# Side-chain changes in a nanobody against a sigma-70 family factor

The target was a sigma-70 family RNA polymerase sigma factor from Actinomycetes.

Target sequence: MTDALADDSDDPGEDARVCTPSDVAAQYRQHHEWLRKVANRFFDGKRPDLADEAIGLLFAHLLELVEEQKLTDLGEGWRGYLRRAVLNRCVDLVRTEKKTRERFPPGDPEAPRIIDHDPLGDYAAAEDLARRRQGKLNTAVENLSERQVKIVRHVLNGETNKQIGEELGITGQAVGDQLKTIIKKCHEEVTKDE

Starting nanobody, numbered sequentially along the chain: QVQLQESGGGLEQPGGSLRLSCATSGVILRIFQMGWYRQAPGKQRELVATFFGDDIAVYADFVEGRFTISRDNAKNTVYLQMNGLRPEDTAVYYCHAYIIPRGSRRPSAYWGQGTQVTVSS

Predicted complex (target, then binder):
Amino acid sequence: MTDALADDSDDPGEDARVCTPSDVAAQYRQHHEWLRKVANRFFDGKRPDLADEAIGLLFAHLLELVEEQKLTDLGEGWRGYLRRAVLNRCVDLVRTEKKTRERFPPGDPEAPRIIDHDPLGDYAAAEDLARRRQGKLNTAVENLSERQVKIVRHVLNGETNKQIGEELGITGQAVGDQLKTIIKKCHEEVTKDE
Amino acid sequence: QVQLQESGGGLEQPGGSLRLSCATSGVILRIFQMGWYRQAPGKQRELVATFFGDDIAVYADFVEGRFTISRDNAKNTVYLQMNGLRPEDTAVYYCHAYIIPRGSRRPSAYWGQGTQVTVSS
């Protein structure tokens, strides 16, 4: 699990304010509906229970950091951080359910429900790649078409493929196919000359 | 072993009041969030109100000041005072918490079994 942004930098720390529980609640009020969209998209709308749990676990973790005085105000960085953190919680929940399912025989009524697609691969690969190769990623983004940039912006705002398709006049499946193309283009550009 | 038990649901008329209670059992090291969600037939479960930490309450917009969450720290009990009840408040109300129980280093989600609130027209 990726930790919250603990302040271990001397330069940003000079202006950084340590958060209180009220600051965490304000981030919840401001971002909760958007985070629900992000998490539900991860689960393809099929597991709103897990989406809500991911958000709850994220904010419980933030409150732990507040107790330890390790959470500083991220300013403009809150939205990006919260998106990444909630997706990491979604990944954790998928892995936890997989482990639990493996302990129960097939058809056991006590077995948890398992999601029937692997959302982990698409997001984990894209996120890991972006983190490691930020400069080359900027070059890859410059090579995306205007349509592809628009799709990326809608995804970052938490819209589903169906919603994006409705806005762009194409099917949700076509949006998904474009996202696979975008990720492949970014990966190829970032790994070029390696 | 941590368990949450709700009580106080029932049938009420529009404009009426109910008070829900949720008691915890088991040995608890920390409570990070504790409060109430609801689920009406055919709808997704939604937040009603929850505490963040000891004293910060967060309410859903639909509450519109009609409900008040409170707590008794000595009993690890949270309450939901529901006033001005409307037919659309009809739902199963669930106690929910993020807790570190004894023997764990990480918070986990806990849910009660739910208590039915019905507001007849």

All structures and binding effects described here were computed rather than measured, and they may be mistaken.

## CDR3 and its neighbouring loops

The first candidate, V58L/R105N/R106V, was predicted to bind far more weakly than the baseline, at that point the starting nanobody. In CDR2, Val58 had rested against the target's Tyr28, while in CDR3 Arg105 only grazed the target's Glu64 and Arg106 had no steady partner. Losing two positive charges near an acidic surface may have mattered, but no reliable complex emerged to show this.

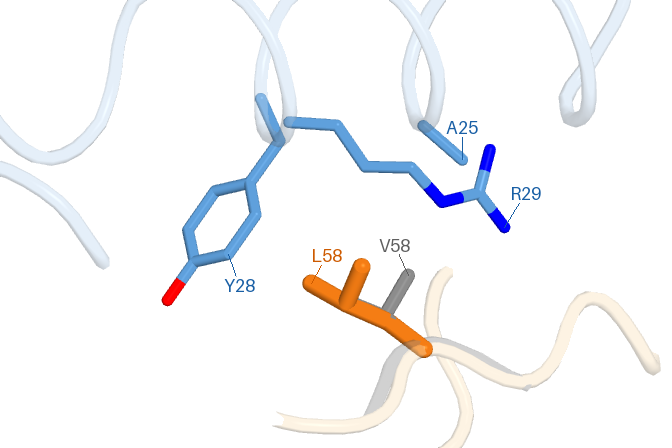
V58L overlaid on the earlier pose near target Ala25, Tyr28 and Arg29, with the old side chain gray, the new one orange and target residues blue. Each close-up shows one of several predicted models, with close polar atoms joined by dashes; the text follows the consensus of the predictions, so the two can differ.

Predicted binding after R30K/Y98H/A109H was much worse than that of the baseline. Arg30 in CDR1 had formed a salt bridge with the target's Glu67. In CDR3, Tyr98 had covered target Gly56, Leu57 and Ala60 and hydrogen-bonded to the backbone of Glu53, a residue that the binder's Ala109 scarcely reached. Lysine preserved the charge, but histidine offered less nonpolar surface than tyrosine, and the binding mode became uncertain.

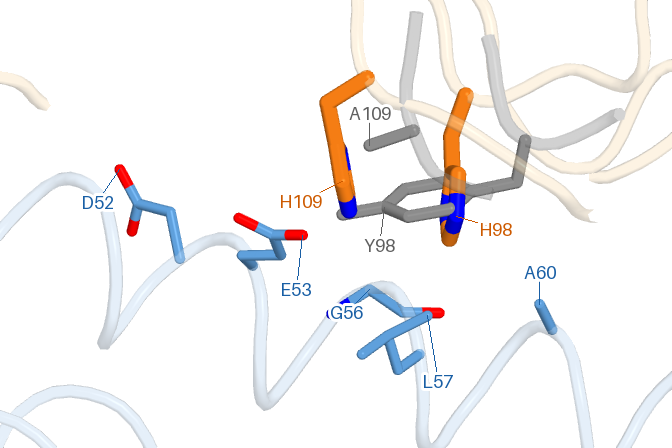
Y98H and A109H beside target Glu53, Gly56, Leu57 and Ala60.

For R30V/Y98W/P107W, computed affinity was far below the baseline. Valine could not form the salt bridge to target Glu67, and two tryptophans replaced Tyr98 and Pro107, both of which had lain against target Ala60. Crowding on the helix could explain the lack of a dependable pose, as could the lost charge.

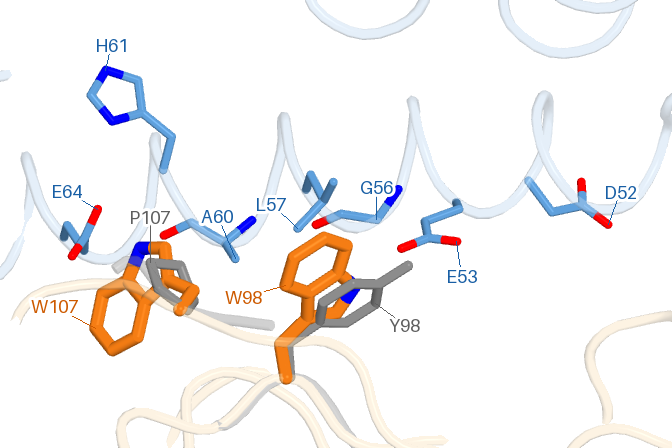
Y98W and P107W overlaid on the earlier pose near target Glu53, Leu57, Ala60 and Glu64.

The modelled interaction of V58L/Y98F/P107Y roughly kept the strength of the baseline, which was retained. Leu58 reached target Ala25 as well as Tyr28. Phe98, lacking a hydroxyl, lost the backbone hydrogen bond but lay against target Glu53, Gly56 and Leu57, while Tyr107 preserved the contact with Ala60. The binder shifted, and its Gln33 and Tyr37 gained hydrogen bonds to target Tyr28 as its Phe32, Gln44 and Leu47 each lost a contact. These gains and losses apparently balanced.

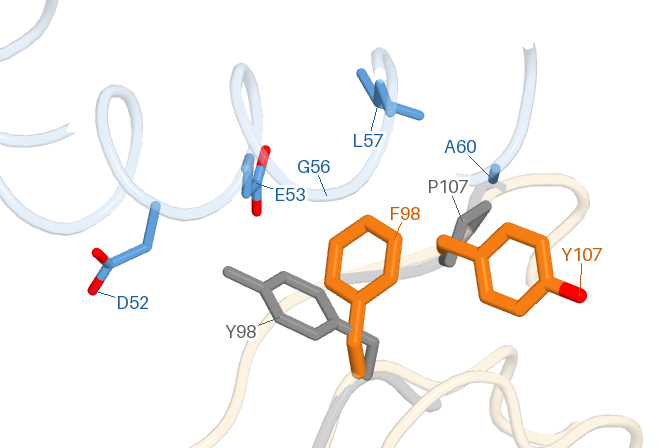
Y98F and P107Y near target Glu53, Gly56, Leu57 and Ala60, with the old binder overlaid on the new pose.

## CDR1, CDR2 and the surface around target Tyr28

Binding after R30A/F52R/I56V was predicted to be far worse than the baseline, with no convincing pose. Phe52 in CDR2 had occupied a hydrophobic patch formed by target Val24, Ala25, Tyr28, Phe59 and Leu63, where a charged arginine was probably unsuitable. The candidate also gave up the Arg30 salt bridge and shortened Ile56, which had touched target Pro21 and Ser22.

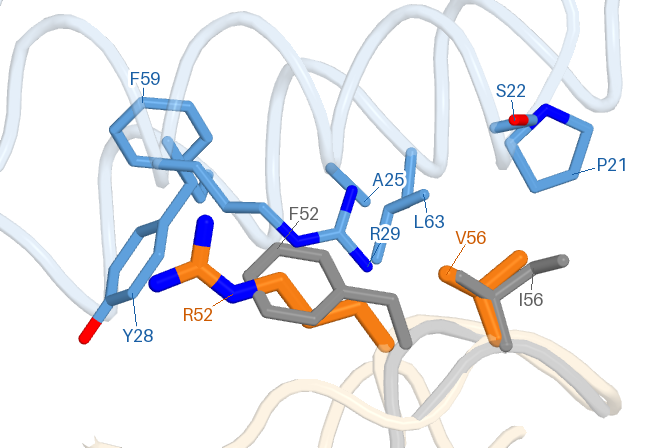
F52R and I56V overlaid on the earlier pose near target Pro21, Ser22, Tyr28, Phe59 and Leu63.

The single change Q33N lowered the expected affinity sharply. Gln33 in CDR1 had hydrogen-bonded to the backbone of target Gly56. Asparagine carries the same amide on a chain one carbon shorter, so the absence of a reliable complex suggested that reach mattered here.

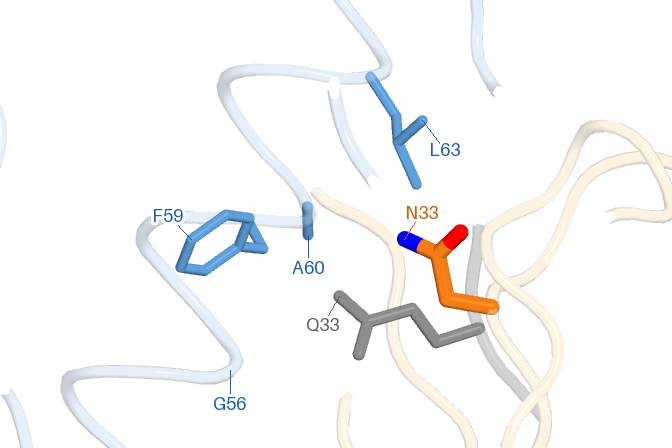
Q33N overlaid on the earlier pose near target Gly56, Phe59, Ala60 and Leu63.

The interaction made by F52Y was computed to lose much of the baseline's strength. The change added only a hydroxyl to the ring lying among target Val24, Phe59 and Leu63, yet left the pose unresolved. That patch may have offered the hydroxyl neither room nor a partner.

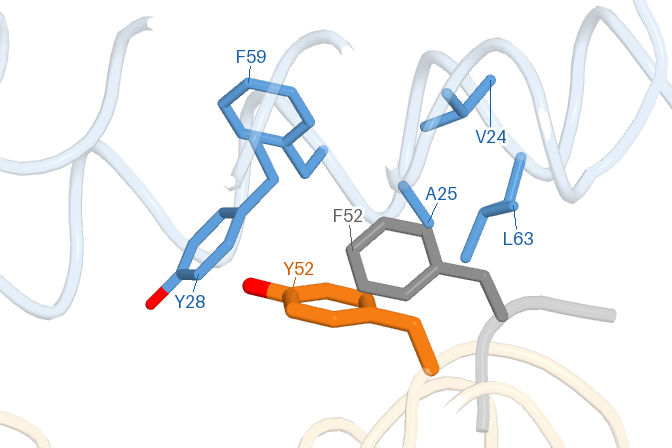
F52Y among target Val24, Ala25, Tyr28, Phe59 and Leu63.

Predicted binding after G53V/A57W fell far short of the baseline. Both CDR2 residues had been marginal, Gly53 brushing target Leu63 and Ala57 brushing target Arg29. Added bulk or the loss of glycine's flexibility may have disturbed the loop, although no dependable pose was available to decide.

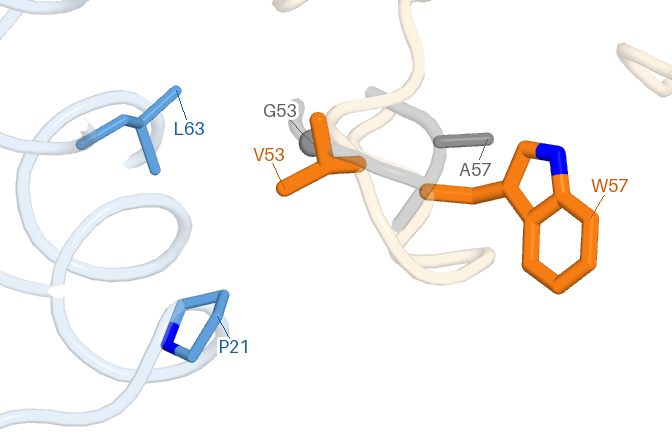
G53V and A57W with target Pro21 and Leu63.

For F32Y/F52I/A109S, predicted affinity was higher, and this candidate became the baseline. In CDR1, Tyr32 kept phenylalanine's contacts with target Ala60, Leu63 and Glu64 and added a hydrogen bond to Glu64. Ser109 likewise gained one to target Glu53. The smaller Ile52 held target Ala25, Tyr28 and Leu63 but released Val24 and Phe59.

The binder also shifted, bringing its Gln33 and Tyr37 onto target Tyr28 and moving its Leu47 from Tyr28 to His32, while its Gln44 and Pro107 lost their contacts. Pairing hydroxyls with glutamates plausibly helped, but the three changes could not be credited separately.

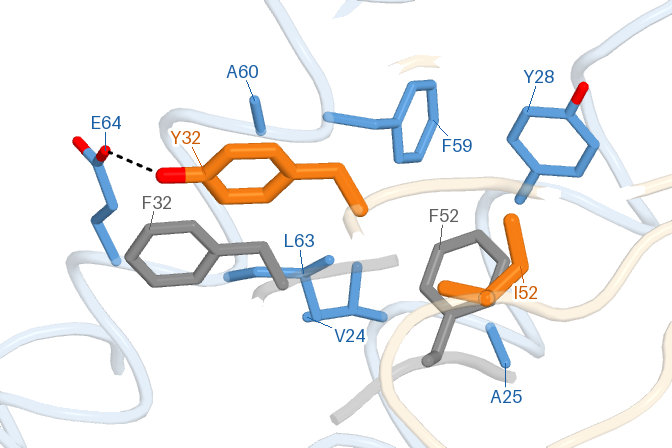
F52I and F32Y beside target Tyr28, Phe59, Ala60, Leu63 and Glu64.

## CDR3 and the helix from target Glu53 to Ala60

The modelled interaction of Q33N/Y98T/S108D was far weaker than the new baseline and had no settled pose. The candidate shortened Gln33, now lying against target Tyr28, and removed the Tyr98 ring from the target helix. It also put a negative charge at Ser108, which had skimmed the target's acidic Glu53. Any of these could have been responsible.

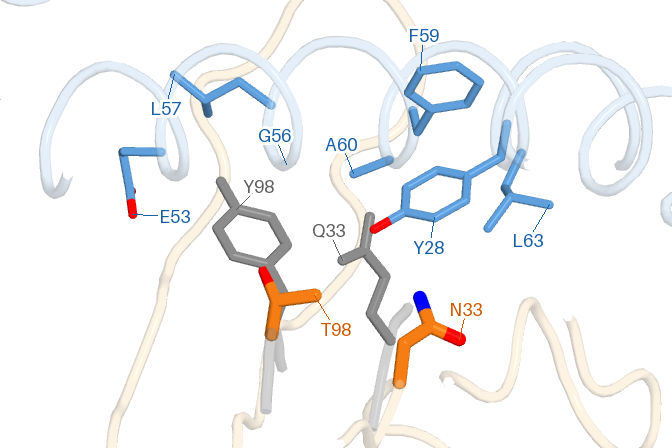
Y98T and Q33N overlaid on the earlier pose near target Tyr28, Glu53, Gly56 and Ala60.

Binding after Y98N/S109A was also predicted to be much worse. Alanine could not keep the Ser109 hydrogen bond to target Glu53, and asparagine put a small polar amide where the ring had covered target Gly56, Leu57 and Ala60. No trustworthy complex was obtained, and the two effects remained entangled.

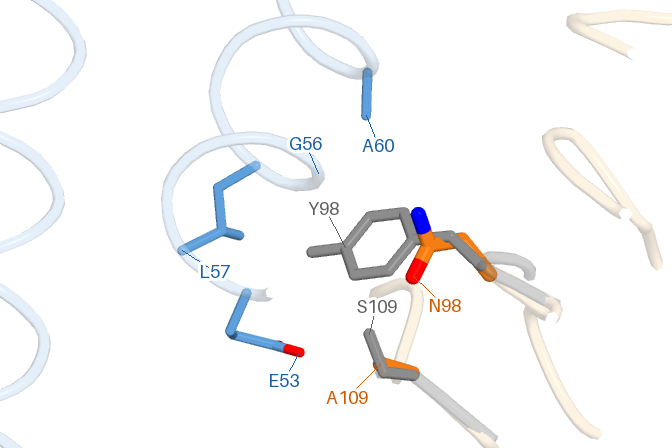
Y98N and S109A overlaid on the earlier pose near target Glu53, Gly56, Leu57 and Ala60.

For I99L, computed affinity was far lower and the pose was uncertain. Ile99 had made no steady contact with the target, so contacts did not explain the result. Its branching close to the backbone may have helped shape CDR3.

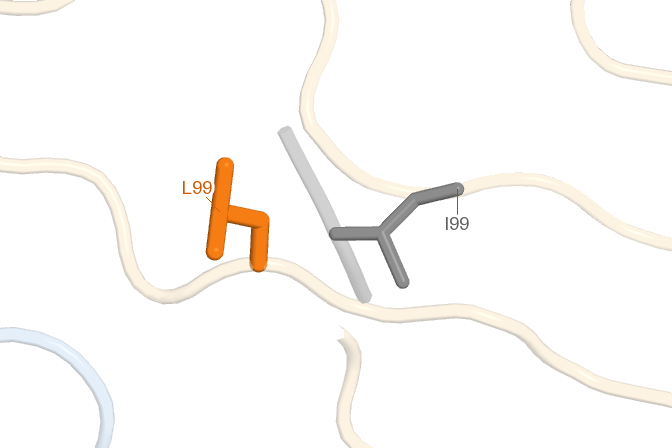
I99L overlaid on the earlier pose, with no target residue close enough to be drawn.

## CDR2 and the helix around target Ala25

The interaction made by I56T/R102A was predicted to gain strength, and both changes entered the baseline. Ile56 had touched target Pro21, Ser22 and Ala25, whereas the smaller, more polar threonine touched only Ala25. Position 102 in CDR3 had no steady contact before or after. Elsewhere, Gln33 gained a hydrogen bond to target Tyr28, and Tyr98 gained one to the backbone of target Leu57. The benefit may therefore have been indirect, and neither change was tested alone.

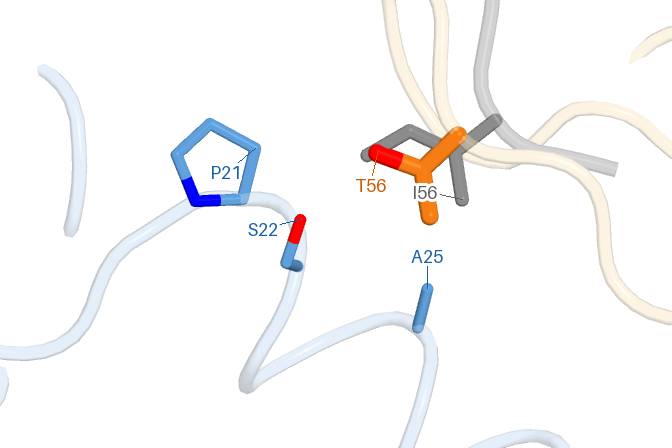
I56T beside target Pro21, Ser22 and Ala25.

Predicted binding after Y32F/I52F/T56I, which restored three starting residues, was far worse than the baseline. Phe32 kept its packing but lost the hydrogen bond to target Glu64. Phe52 regained target Val24 and Phe59, Ile56 moved from target Ala25 to Pro21 and Ser22, and the binder's Thr50 lost touch with target Tyr28. Wider hydrophobic contact apparently did not compensate for what was lost.

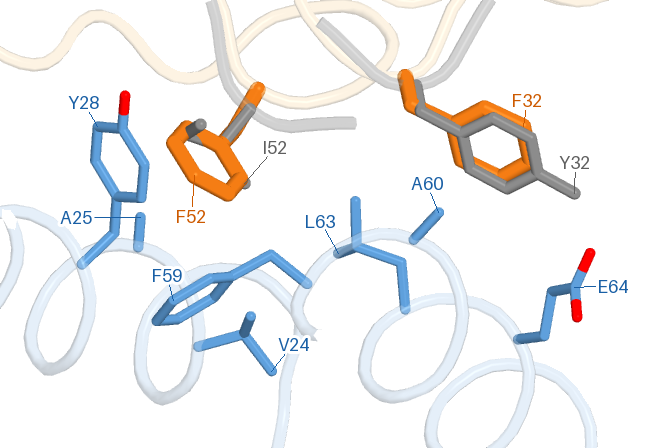
I52F and Y32F beside target Val24, Tyr28, Phe59, Leu63 and Glu64.

## Position 98 and the flanking loops

For Y98T alone, expected affinity was higher, and the change was carried forward. Tyrosine had covered target Glu53, Gly56, Leu57 and Ala60 and bonded to the Leu57 backbone, whereas threonine touched only Gly56. However, the binder's Pro107 regained target Ala60, and its framework Trp111 met target Asp52. The compact side chain may have let these neighbours settle closer. The result also suggested that threonine had not caused the loss seen with Q33N/Y98T/S108D, although the baseline had since changed.

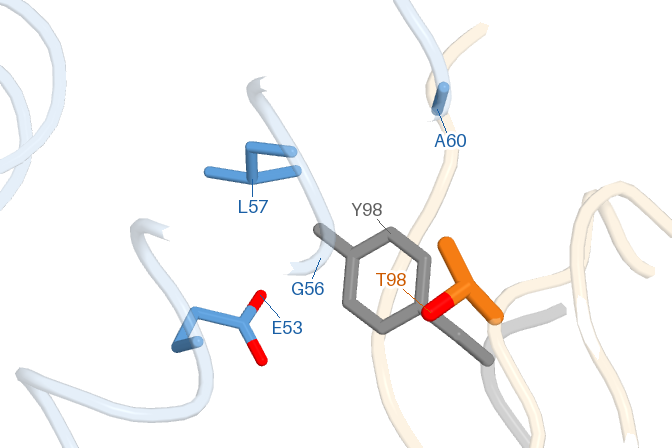
Y98T beside target Glu53, Gly56, Leu57 and Ala60.

The modelled interaction of G53H/V58T/Y59R was far weaker than the baseline. In CDR2, Val58 had packed against target Ala25 and Arg29, and the backbone of Tyr59 had hydrogen-bonded to Arg29. The binder now adopted a different pose, in which neither replacement held a steady contact and His53 merely grazed target Arg153. A more polar residue at 58 and a positive charge near the target's Arg29 may both have disfavoured the original site.

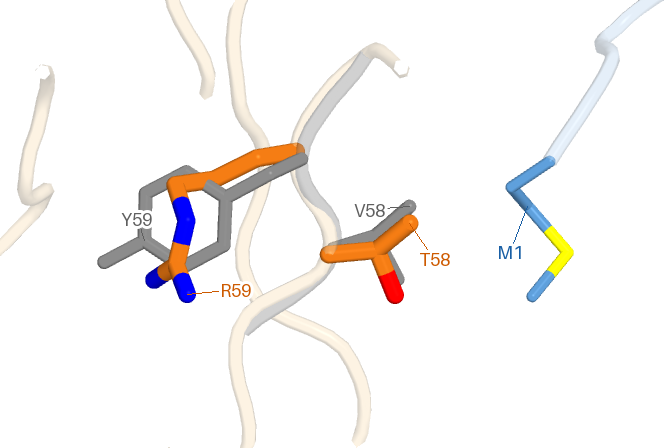
V58T and Y59R with target Met1, the old binder overlaid on the new pose.

Binding after Q33N/S108D was predicted to be much worse, with no credible pose. Gln33 had both packed against and hydrogen-bonded to target Tyr28, which the shorter amide might not reach. Asp108 may also have repelled target Glu53, but Q33N alone had already sufficed for a large loss in the starting design.

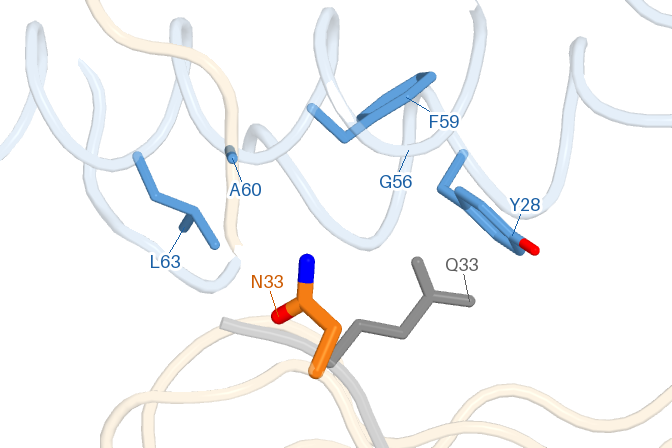
Q33N overlaid on the earlier pose near target Tyr28, Gly56, Phe59 and Leu63.

For I52M, computed affinity was far below the baseline, and the complex was again poorly defined. Ile52 had fitted against target Ala25, Tyr28 and Leu63. Methionine is also hydrophobic but is longer and more flexible than isoleucine, suggesting that this patch selected for shape as well as nonpolar character.

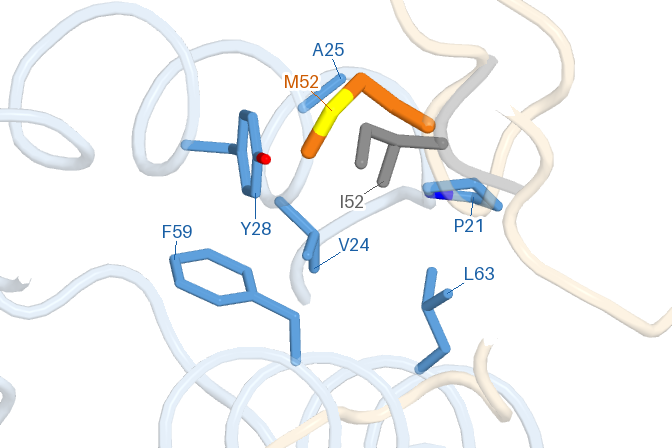
I52M overlaid on the earlier pose near target Ala25, Tyr28, Phe59 and Leu63.

## The interface as a whole

The best design carried F32Y/F52I/I56T/Y98T/R102A/A109S. It was predicted to bind far better than the starting nanobody, through a confidently modelled interface.

Final sequence: QVQLQESGGGLEQPGGSLRLSCATSGVILRIYQMGWYRQAPGKQRELVATFIGDDTAVYADFVEGRFTISRDNAKNTVYLQMNGLRPEDTAVYYCHATIIPAGSRRPSSYWGQGTQVTVSS

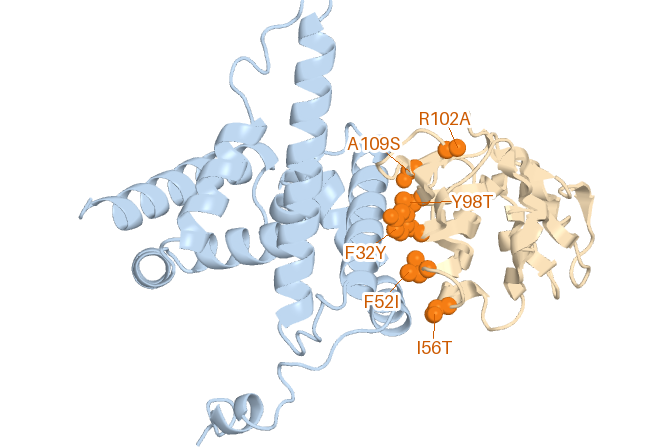
The whole final complex, with the target pale blue, the binder pale orange and the side chains that differ from the start as orange spheres.

The predictions favoured a binder that surrounded the target's Tyr28, with hydrogen bonds from Gln33 and Tyr37 and packing from Leu47, Thr50 and Ile52. They favoured glutamine's full reach at position 33, a firmly shaped nonpolar side chain at 52 and a compact threonine at 98, facing target Gly56. Thr56 and Val58 covered target Ala25, and Pro107 covered target Leu57 and Ala60.

Around this core, the preferred design met the target's charges with complementary groups: Arg30 for Glu67, the Tyr32 hydroxyl for Glu64, Ser109 for Glu53, and Asp61 and the Tyr59 backbone for Arg29. None of these pairings was tested in isolation.

The clearest changes to avoid, each predicted to be costly alone, were asparagine at 33, tyrosine or methionine at 52 and leucine at 99. Replacing Arg30, enlarging Gly53 or placing aspartate at 108 was also disfavoured, though only in combination with other changes.